# Side-chain chemistry of a minibinder for a plant TFIIB

The site considered here, on the transcription factor TFIIB from Cannabaceae, poses a problem of mixed chemistry. Aromatic and aliphatic groups on its helices lie among acidic and basic side chains, so a binder must cover nonpolar surface while accommodating nearby charges. Effects on binding, like the structures used to interpret them, are computed here and have not been measured.

Target sequence: MNNRAVKAAQEAFWNAKMLHIGTESYMAAIIYIITQLSDDKKPLKDISVATGVAEETIIDSYRRLYPFVSRIIPKWYSKEEDLKNLRCPRSRAKTEAGIYRSF

Starting design, a 72-residue minibinder: NEFAKILKELNEYEAKYNEERMEILREMVIAVLNGFSEKVKKKIRRQFKALMREHRKKMKEFRKKLKKVAAQ

In silico complex, binder last:
């Protein structure tokens, strides 16, 4: 499971970069999406603690990635039906956009 | 020519930068899935921040070199 998730995250990050939509701040959001598509779903807090990225920043980054999920997540990792079940979280905070963030 | 030389150096640097980013991403994913300690997570975050700072510095230098050649 860890090896599949690592490979999927790296491909997703590379795919986002090739589409010119990824930044360093999107790493946490990509990790979050990969866990949500797995059998071992991690809560947003676990991603925030591990990456050092605020939960609100992860949510904002996720919202920005959401339209591109089908092109970013490798087809071998998740089916289109599972991607359809991902929800787009509503942003509630007045944070800066999650395009550039320090970890 | 000078333009081509600078662009070649930029591309070589970007390749190295991307390799280092992928390794940090790997470490972050493993840390999340295995629930590693805060000490390990802080080390990974510091490595990532240092890499981002260096990247910004390098890109600023490349932009400055390219502007100088273009002004000639």
């Amino acid at each position: 499971m860890n090896n599949r998730a690592v490979k999927a995250a790296q491909e997703a990050f590379w795919n986002a970069k090739m589409l010119h939509i990824g930044t360093e701040s999107y790493m946490a959001a990509i990790i979050y999406i990969i866990t949500q598509l797995s059998d071992d779903k991690k809560p947003l807090k676990d991603i925030s603690v591990a990456t050092g990225v605020a939960e609100e920043t992860i949510i904002d980054s996720y919202r920005r990635l959401y339209p591109f999920v089908s092109r970013i997540i490798p087809k071998w990792y998740s089916k289109e039906e599972d991607l359809k079940n991902l929800r787009c979280p509503r942003s509630r905070a007045k944070t800066e956009a999650g395009i550039y963030r320090s970890f | 020519n000078e333009f081509a030389k600078i662009l070649k150096e930029l591309n070589e640097y970007e390749a190295k930068y991307n390799e280092e980013r992928m390794e940090i991403l790997r470490e972050m994913v493993i840390a999340v899935l295995n629930g590693f300690s805060e000490k390990v997570k802080k080390k990974i975050r510091r490595q990532f921040k240092a890499l981002m700072r260096e990247h910004r510095k390098k890109m600023k230098e490349f932009r400055k070199k390219l502007k100088k050649v273009a002004a000639q």

Binder helix 1 initially lies against target residues including Val6, Phe13, Met27 and Ile31, while helix 2 reaches target Glu24 and the stretch from Val49 to Gly52. Mutations always refer to the binder. Each variant is made from, and compared with, the best design so far, called the working design.

## 1. K43S and F48V

K43S and F48V, both in helix 2, are together expected to enhance affinity. Binder Phe48 lies against target Glu24, Met27 and Phe103, whereas valine finds no lasting partner in this model. Position 43 stays off the interface. Binder Met28 gains target Thr51, but the contacts do not clearly explain the improvement. Both mutations enter the working design.

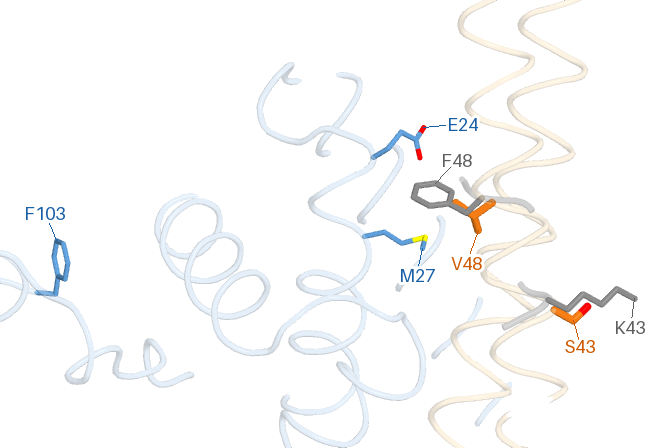
F48V and K43S with target Glu24, Met27 and Phe103; in the close-ups, old side chains are gray, new ones orange and target residues blue. Here and below, any dashes link polar atoms that lie close in one sampled model; only those that persist from model to model count as bonds in the text.

## 2. Y17R, R21K and R26K

With Y17R, R21K and R26K in helix 1, the variant ranks worse and is set aside. In the working design, Tyr17 grazes target Glu24, Arg21 forms a salt bridge with it, and Arg26 rests on target Val6. The variant cannot be placed reliably. Lysine keeps arginine's charge but lacks its broad hydrogen-bonding group, one possible reason for the decline.

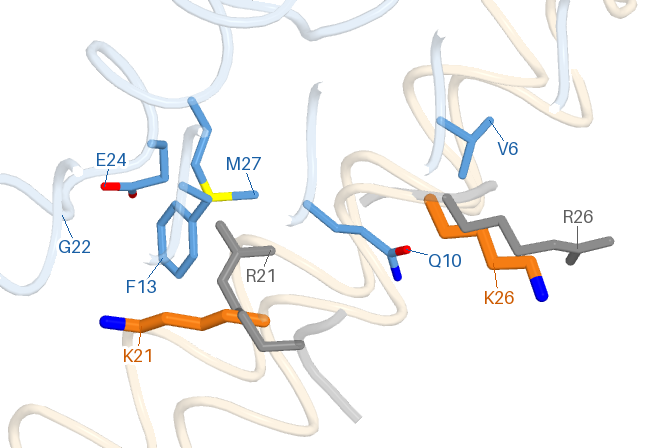
R21K and R26K with target Val6, Gln10, Phe13, Gly22, Glu24 and Met27.

## 3. K41M and E54K

Computed binding goes up with K41M and E54K in helix 2. Binder Met41 covers target Val49 and Ala50 as lysine did, and an uncharged chain may suit these nonpolar groups. Position 54 has no persistent contact either way. Binder Arg45 adds a hydrogen bond to the target Ala50 backbone, although Arg21 loses its salt bridge. Both mutations are retained.

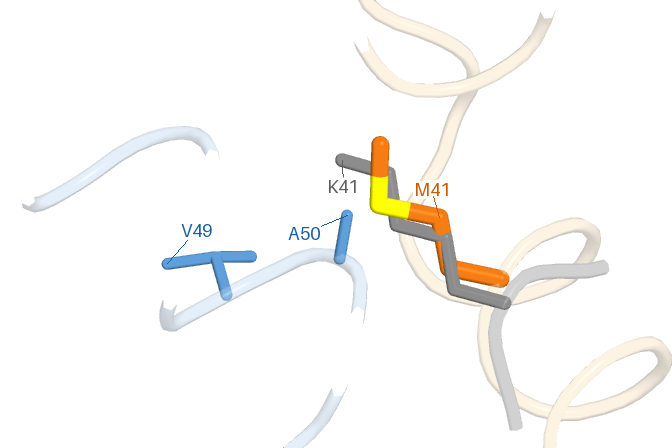
K41M with target Val49 and Ala50.

## 4. M28W and M41F

The aromatic pair M28W and M41F falls far behind in the prediction and is dropped. On helix 1, Trp28 keeps methionine's contacts with target Met27, Ile31 and Thr51 and adds Glu24. Binder Phe41 still covers target Val49 and Ala50. No partner is lost, so the contacts leave the decline unexplained, though rigid rings may fit less well than flexible chains.

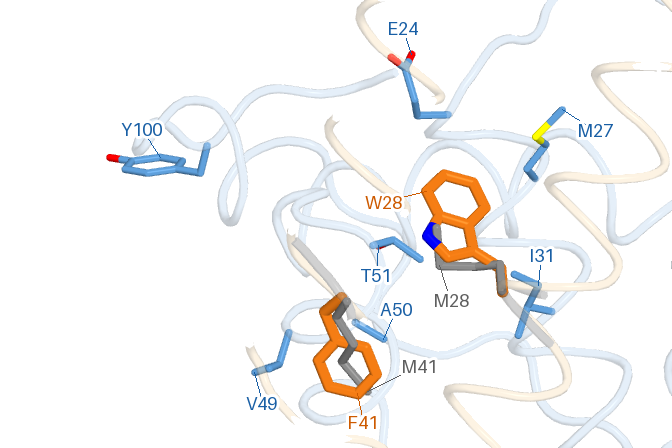
M28W and M41F with target Glu24, Met27, Ile31, Val49, Ala50 and Thr51.

## 5. N18F and L33Y

N18F and L33Y in helix 1 leave computed binding essentially unchanged. Binder Phe18 extends asparagine's contact with target Trp14 to Phe13 and Lys17. Binder Tyr33 reaches beyond leucine's partners, target Asn2 and Lys42, and hydrogen-bonds to target Ser38 and the Asp40 backbone. Losses elsewhere, such as binder Ile30 leaving target Val6, may offset these gains. Neither mutation is kept.

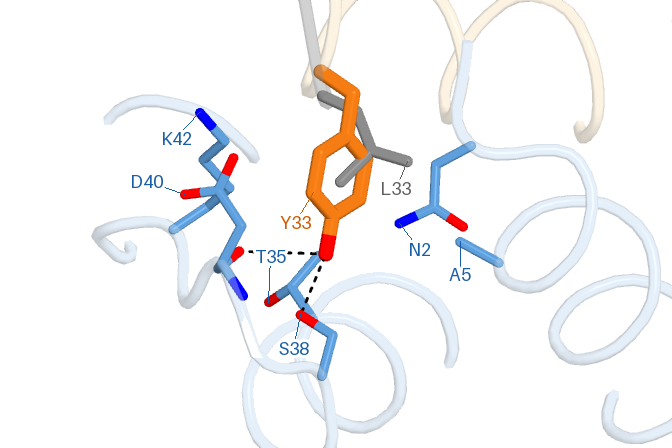
L33Y with target Asn2, Ala5, Thr35, Ser38, Asp40 and Lys42.

## 6. M28A, R45A and V48L

The combination of M28A, R45A and V48L ranks better and becomes the working design. The binder shifts, with Ala28 only brushing target Ile31 and Ala50 where methionine lay against Met27, Ile31 and Thr51. Binder Arg45's hydrogen bonds to the target backbone give way to a main-chain bond between Ala45 and target Ala50. Position 48, whose valine meets target Ile99, Tyr100 and Phe103 in the preceding design, now touches Thr51.

Binder Arg21 also regains its salt bridge to target Glu24 and bonds to the Gly22 backbone. The two alanines may let the helices settle more closely, though no mutation can be credited alone.

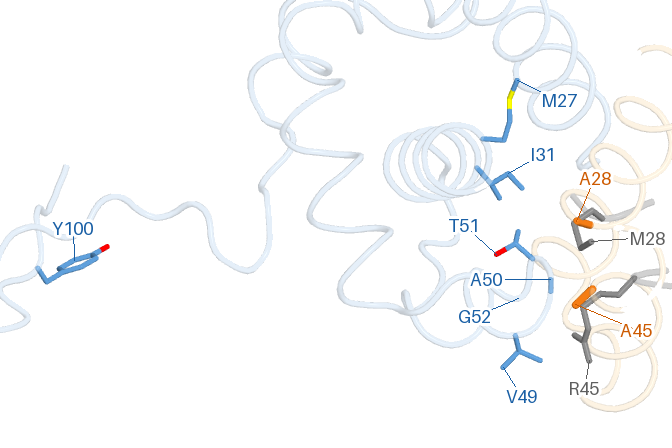
R45A and M28A with target Met27, Ile31, Val49, Ala50, Thr51 and Gly52.

## 7. L25G and K42R

L25G and K42R are expected to reduce affinity sharply and are not adopted. Binder Leu25 sits against target Phe13 and Met27, which glycine hardly reaches. Binder Arg42 meets target Val49 more fully than lysine, but the Arg21 salt bridge disappears. Glycine is the likelier cause, since it removes nonpolar surface and tends to destabilize helices.

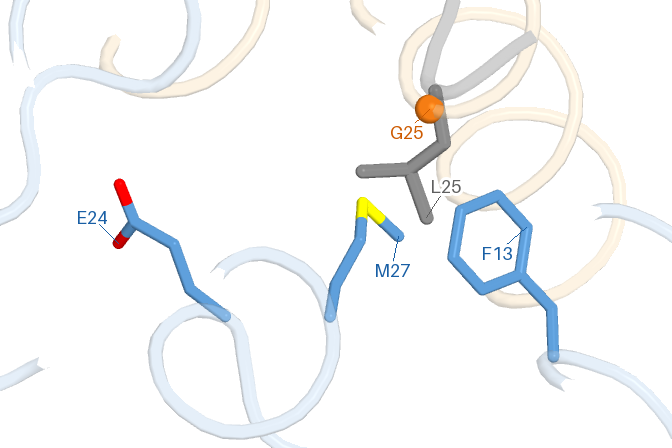
L25G with target Phe13, Glu24 and Met27.

## 8. V32R, M41L and A45P

Computed binding drops steeply with V32R, M41L and A45P, and the working design stands. The binder docks differently: Arg32 bonds to the target Ala50 backbone instead of occupying valine's place against target Lys42, Asp46 and Ile47. Binder positions 41 and 45 lose their hold on the target's Asp46–Thr51 stretch. Arginine may be too long for this spot, and proline, lacking an amide hydrogen, may disturb helix 2.

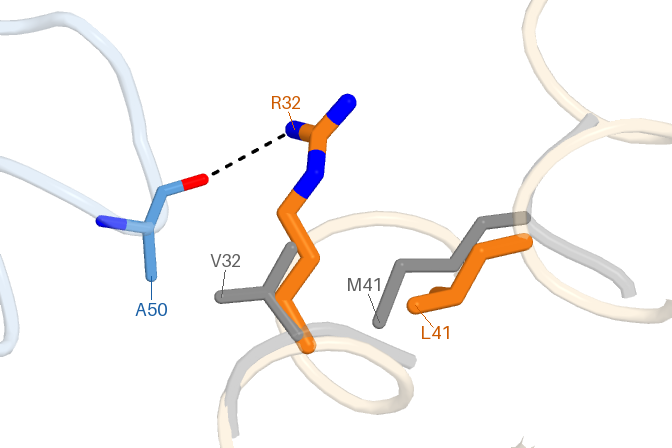
V32R and M41L with target Ala50, the old binder superimposed on the new pose.

## 9. R26F and N34E

The variant carrying R26F and N34E in helix 1 comes out behind in the prediction and is discarded. Binder Phe26 keeps arginine's contact with target Gln10 but loses Val6. Binder Glu34 touches target Met1 and gives up asparagine's hydrogen bond to Asn2. Either loss could contribute, as could binder Met22 leaving target Trp14.

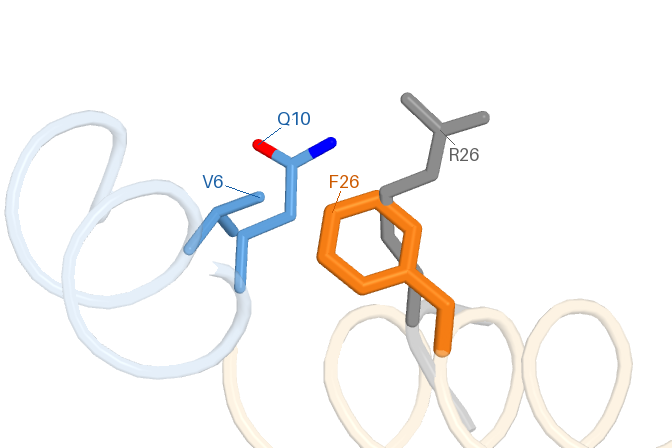
R26F with target Val6 and Gln10.

## 10. Y17F and R21D

Y17F with R21D ranks far worse and is not carried forward. Binder position 17 has little contact as either residue. Binder Asp21 pairs with target Lys17, but surrenders arginine's interactions with target Gly22, Glu24 and Met27. The new salt bridge seems a poor exchange, perhaps because it also puts negative charge near Glu24.

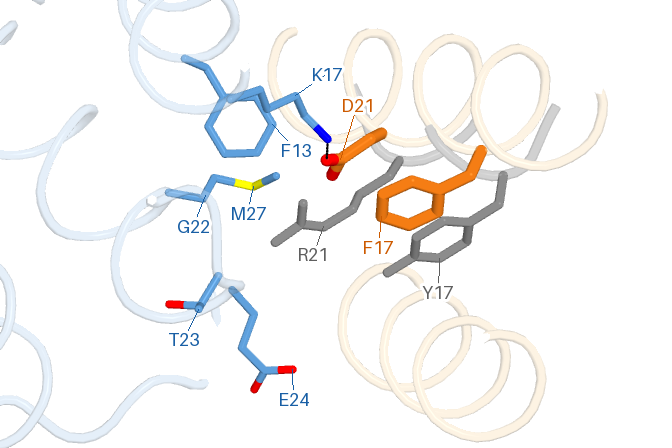
R21D and Y17F with target Phe13, Lys17, Gly22, Glu24 and Met27.

## 11. L25G and E38D

Pairing L25G with E38D lowers computed binding greatly, so the working design is unchanged. No dependable placement emerges. Binder Glu38, in helix 2, only skims target Val49, whereas Leu25 covers target Phe13 and Met27. The shared outcome with variant 7 points toward the loss of leucine.

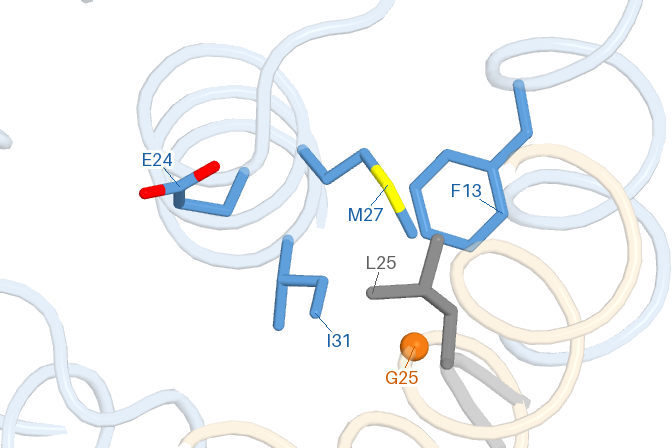
L25G with target Phe13, Glu24, Met27 and Ile31.

## 12. E38D and M41K

E38D and M41K come out ahead in the prediction, and both are kept. The restored binder Lys41 covers target Val49 and Ala50, as methionine did, and adds a salt bridge to Asp46. Binder Asp38 and Lys42 now both rest on target Val49.

Lysine offers a hydrocarbon stem and a charged tip, which suits nonpolar surface beside an acid. It made no such salt bridge before variant 3, so its value may depend on the intervening shift. This result also strengthens the case against glycine in variant 11.

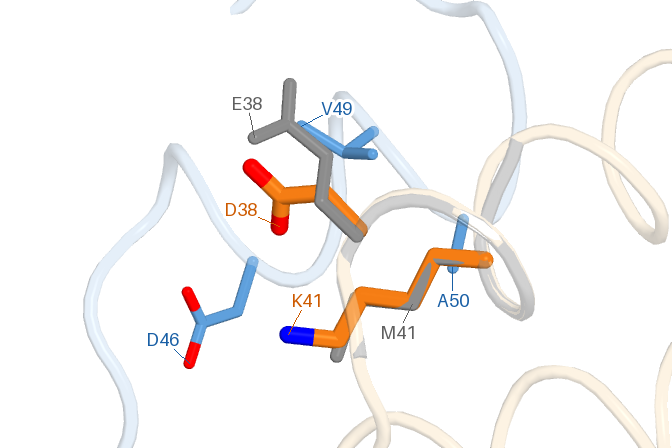
M41K and E38D with target Asp46, Val49 and Ala50.

## 13. R26T and A45L

A large reduction in affinity is expected from R26T and A45L, and neither is retained. Binder Thr26 hydrogen-bonds to target Gln10 but loses arginine's contact with Val6. Binder Leu45 touches target Thr51 and Gly52, while alanine's main-chain bond to Ala50 disappears. A bulky, branched side chain may hold the backbones apart.

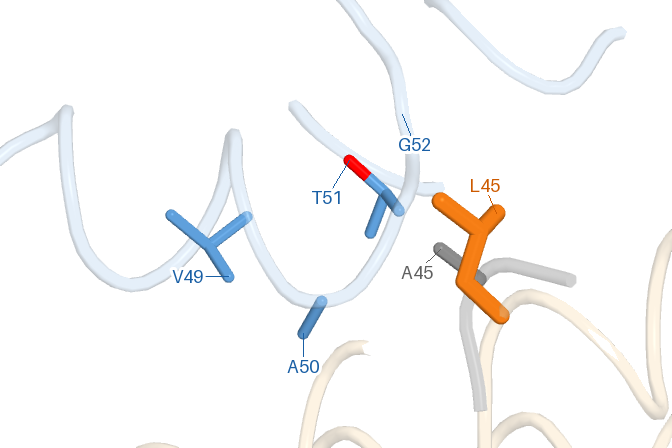
A45L with target Val49, Ala50, Thr51 and Gly52.

## 14. V29M, L33R and A45L

Together, V29M, L33R and A45L rank far worse and are set aside. In the working design, Val29 nestles among target Val6, Ala9, Phe13 and Ile31, Leu33 meets target Ala5, and Ala45 bonds to target Ala50. The variant's placement is too uncertain to read. Crowding is plausible because every replacement is larger, and Leu45 recurs from variant 13.

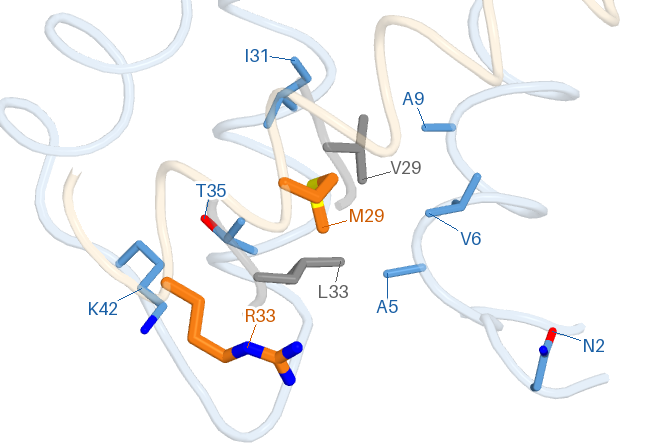
V29M and L33R with target Asn2, Ala5, Val6, Ala9, Ile31, Thr35 and Lys42.

## 15. L25I, V32R and L48S

Computed binding falls substantially under L25I, V32R and L48S, which are not adopted. In a different docking arrangement, binder Ile25 trades target Phe13 for Glu24, and Ser48 loses leucine's faint contacts with target Glu24, Ala50 and Thr51. Binder Arg32 again leaves target Lys42, Asp46 and Ile47 for the Ala50 backbone. The parallel with variant 8 suggests that arginine helps displace the binder.

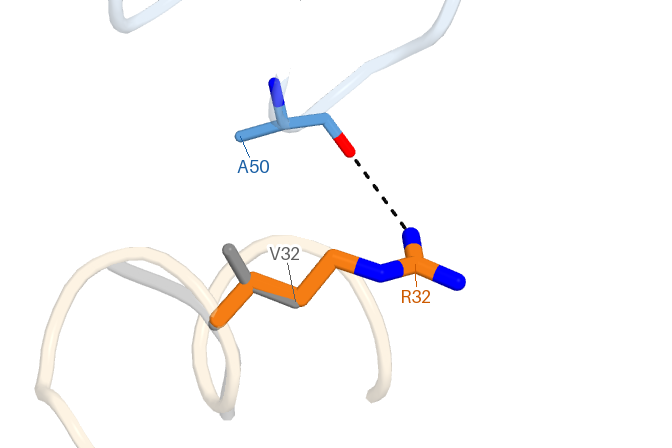
V32R with target Ala50, the old binder overlaid on the new pose.

## 16. R26L and V32I

R26L and V32I rank about level with the working design, which stays in place. Binder Leu26 keeps target Gln10 and exchanges Val6 for Ala9 and Phe13. Binder Ile32 preserves valine's partners and adds target Ala50. Both aliphatic replacements appear tolerated, although binder Asn18 and Met22 lose target Lys17.

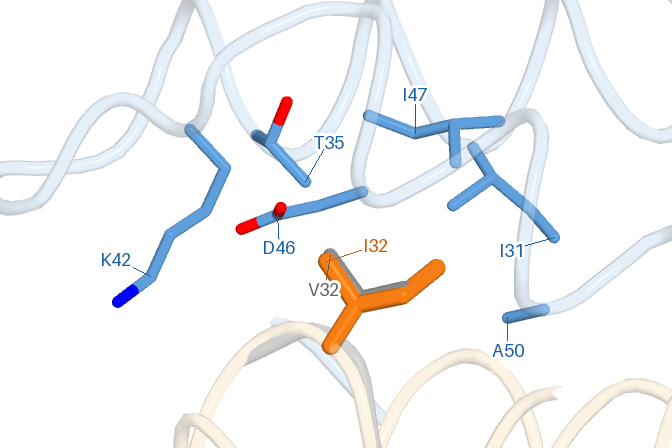
V32I with target Ile31, Thr35, Lys42, Asp46, Ile47 and Ala50.

## 17. R21Y, G35Q and K41I

The set R21Y, G35Q and K41I finishes far behind in the prediction and is dropped. No trustworthy complex results. Tyrosine and isoleucine cannot reproduce the salt bridges from binder Arg21 and Lys41 to target Glu24 and Asp46. Binder Gly35, which just reaches target Lys42, lies in the connecting loop, where glutamine might hinder the turn.

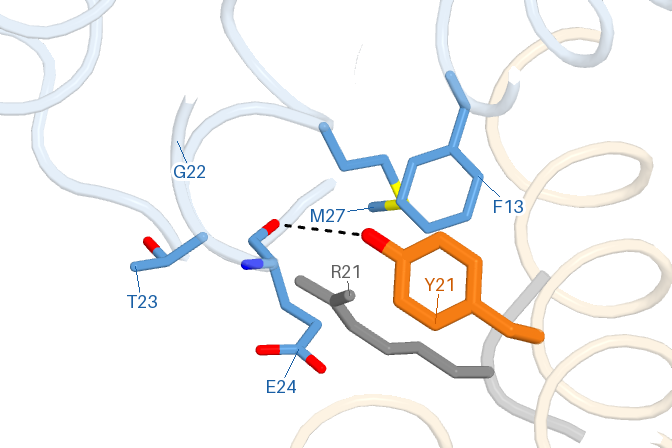
R21Y with target Phe13, Gly22, Thr23, Glu24 and Met27.

## 18. V29I, K41P and K42V

V29I, K41P and K42V are expected to reduce affinity markedly and are not kept. The binder's position is again unresolved. Proline removes the charge that pairs with target Asp46 and may distort helix 2, while binder Val42 shortens a side chain resting on target Val49. These changes obscure whether isoleucine could fit Val29's place among target Val6, Ala9, Phe13 and Ile31.

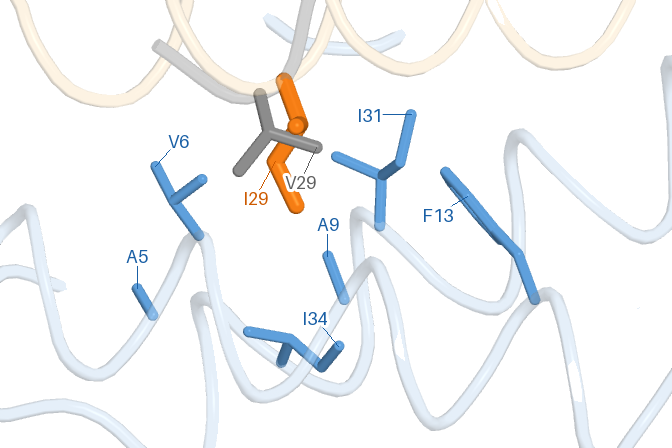
V29I with target Ala5, Val6, Ala9, Phe13, Ile31 and Ile34.

## What the target asks of a binder

Variant 12 is the best design overall, ranking far better than the start with a confidently predicted interface. Its net mutations are M28A, E38D, K43S, R45A, F48L and E54K.

Final design: NEFAKILKELNEYEAKYNEERMEILREAVIAVLNGFSDKVKKSIARQLKALMRKHRKKMKEFRKKLKKVAAQ

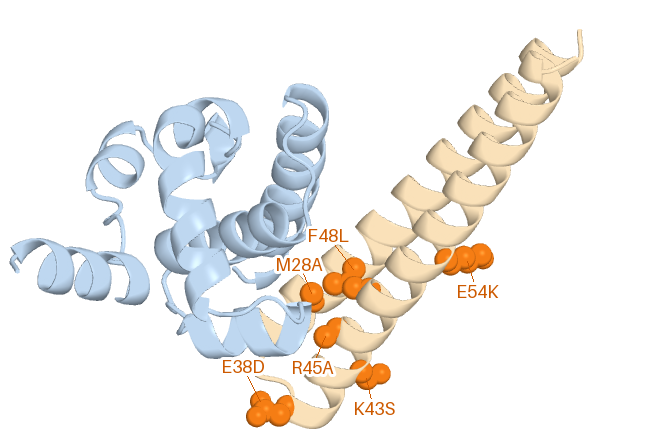
The whole final complex, with the target pale blue, the binder pale orange and side chains that differ from the start as orange spheres.

Because mutations were tested in groups, individual preferences remain inferences. The predictions favor a nonpolar face on binder helix 1: Met22 against target Phe13 and Trp14, Leu25 against target Phe13 and Met27, Val29 among target Val6, Ala9 and Ile31, and valine or isoleucine at position 32 beside target Ile47. They also favor two long, positive side chains, binder Arg21 for target Glu24 and binder Lys41 for target Asp46. Alanine at binder positions 28 and 45 accompanies the favored arrangement, in which helix 2 bonds to the target Ala50 backbone.

The predictions disfavor variants with glycine at binder position 25, arginine at 32, leucine at 45, proline within helix 2, or a replacement for Arg21. Aromatic rings at 28 and 41 fare poorly together, and those at 18 and 33 bring no net gain. On this surface, a fitting side-chain size and a well-placed charge appear to matter more than additional contacts.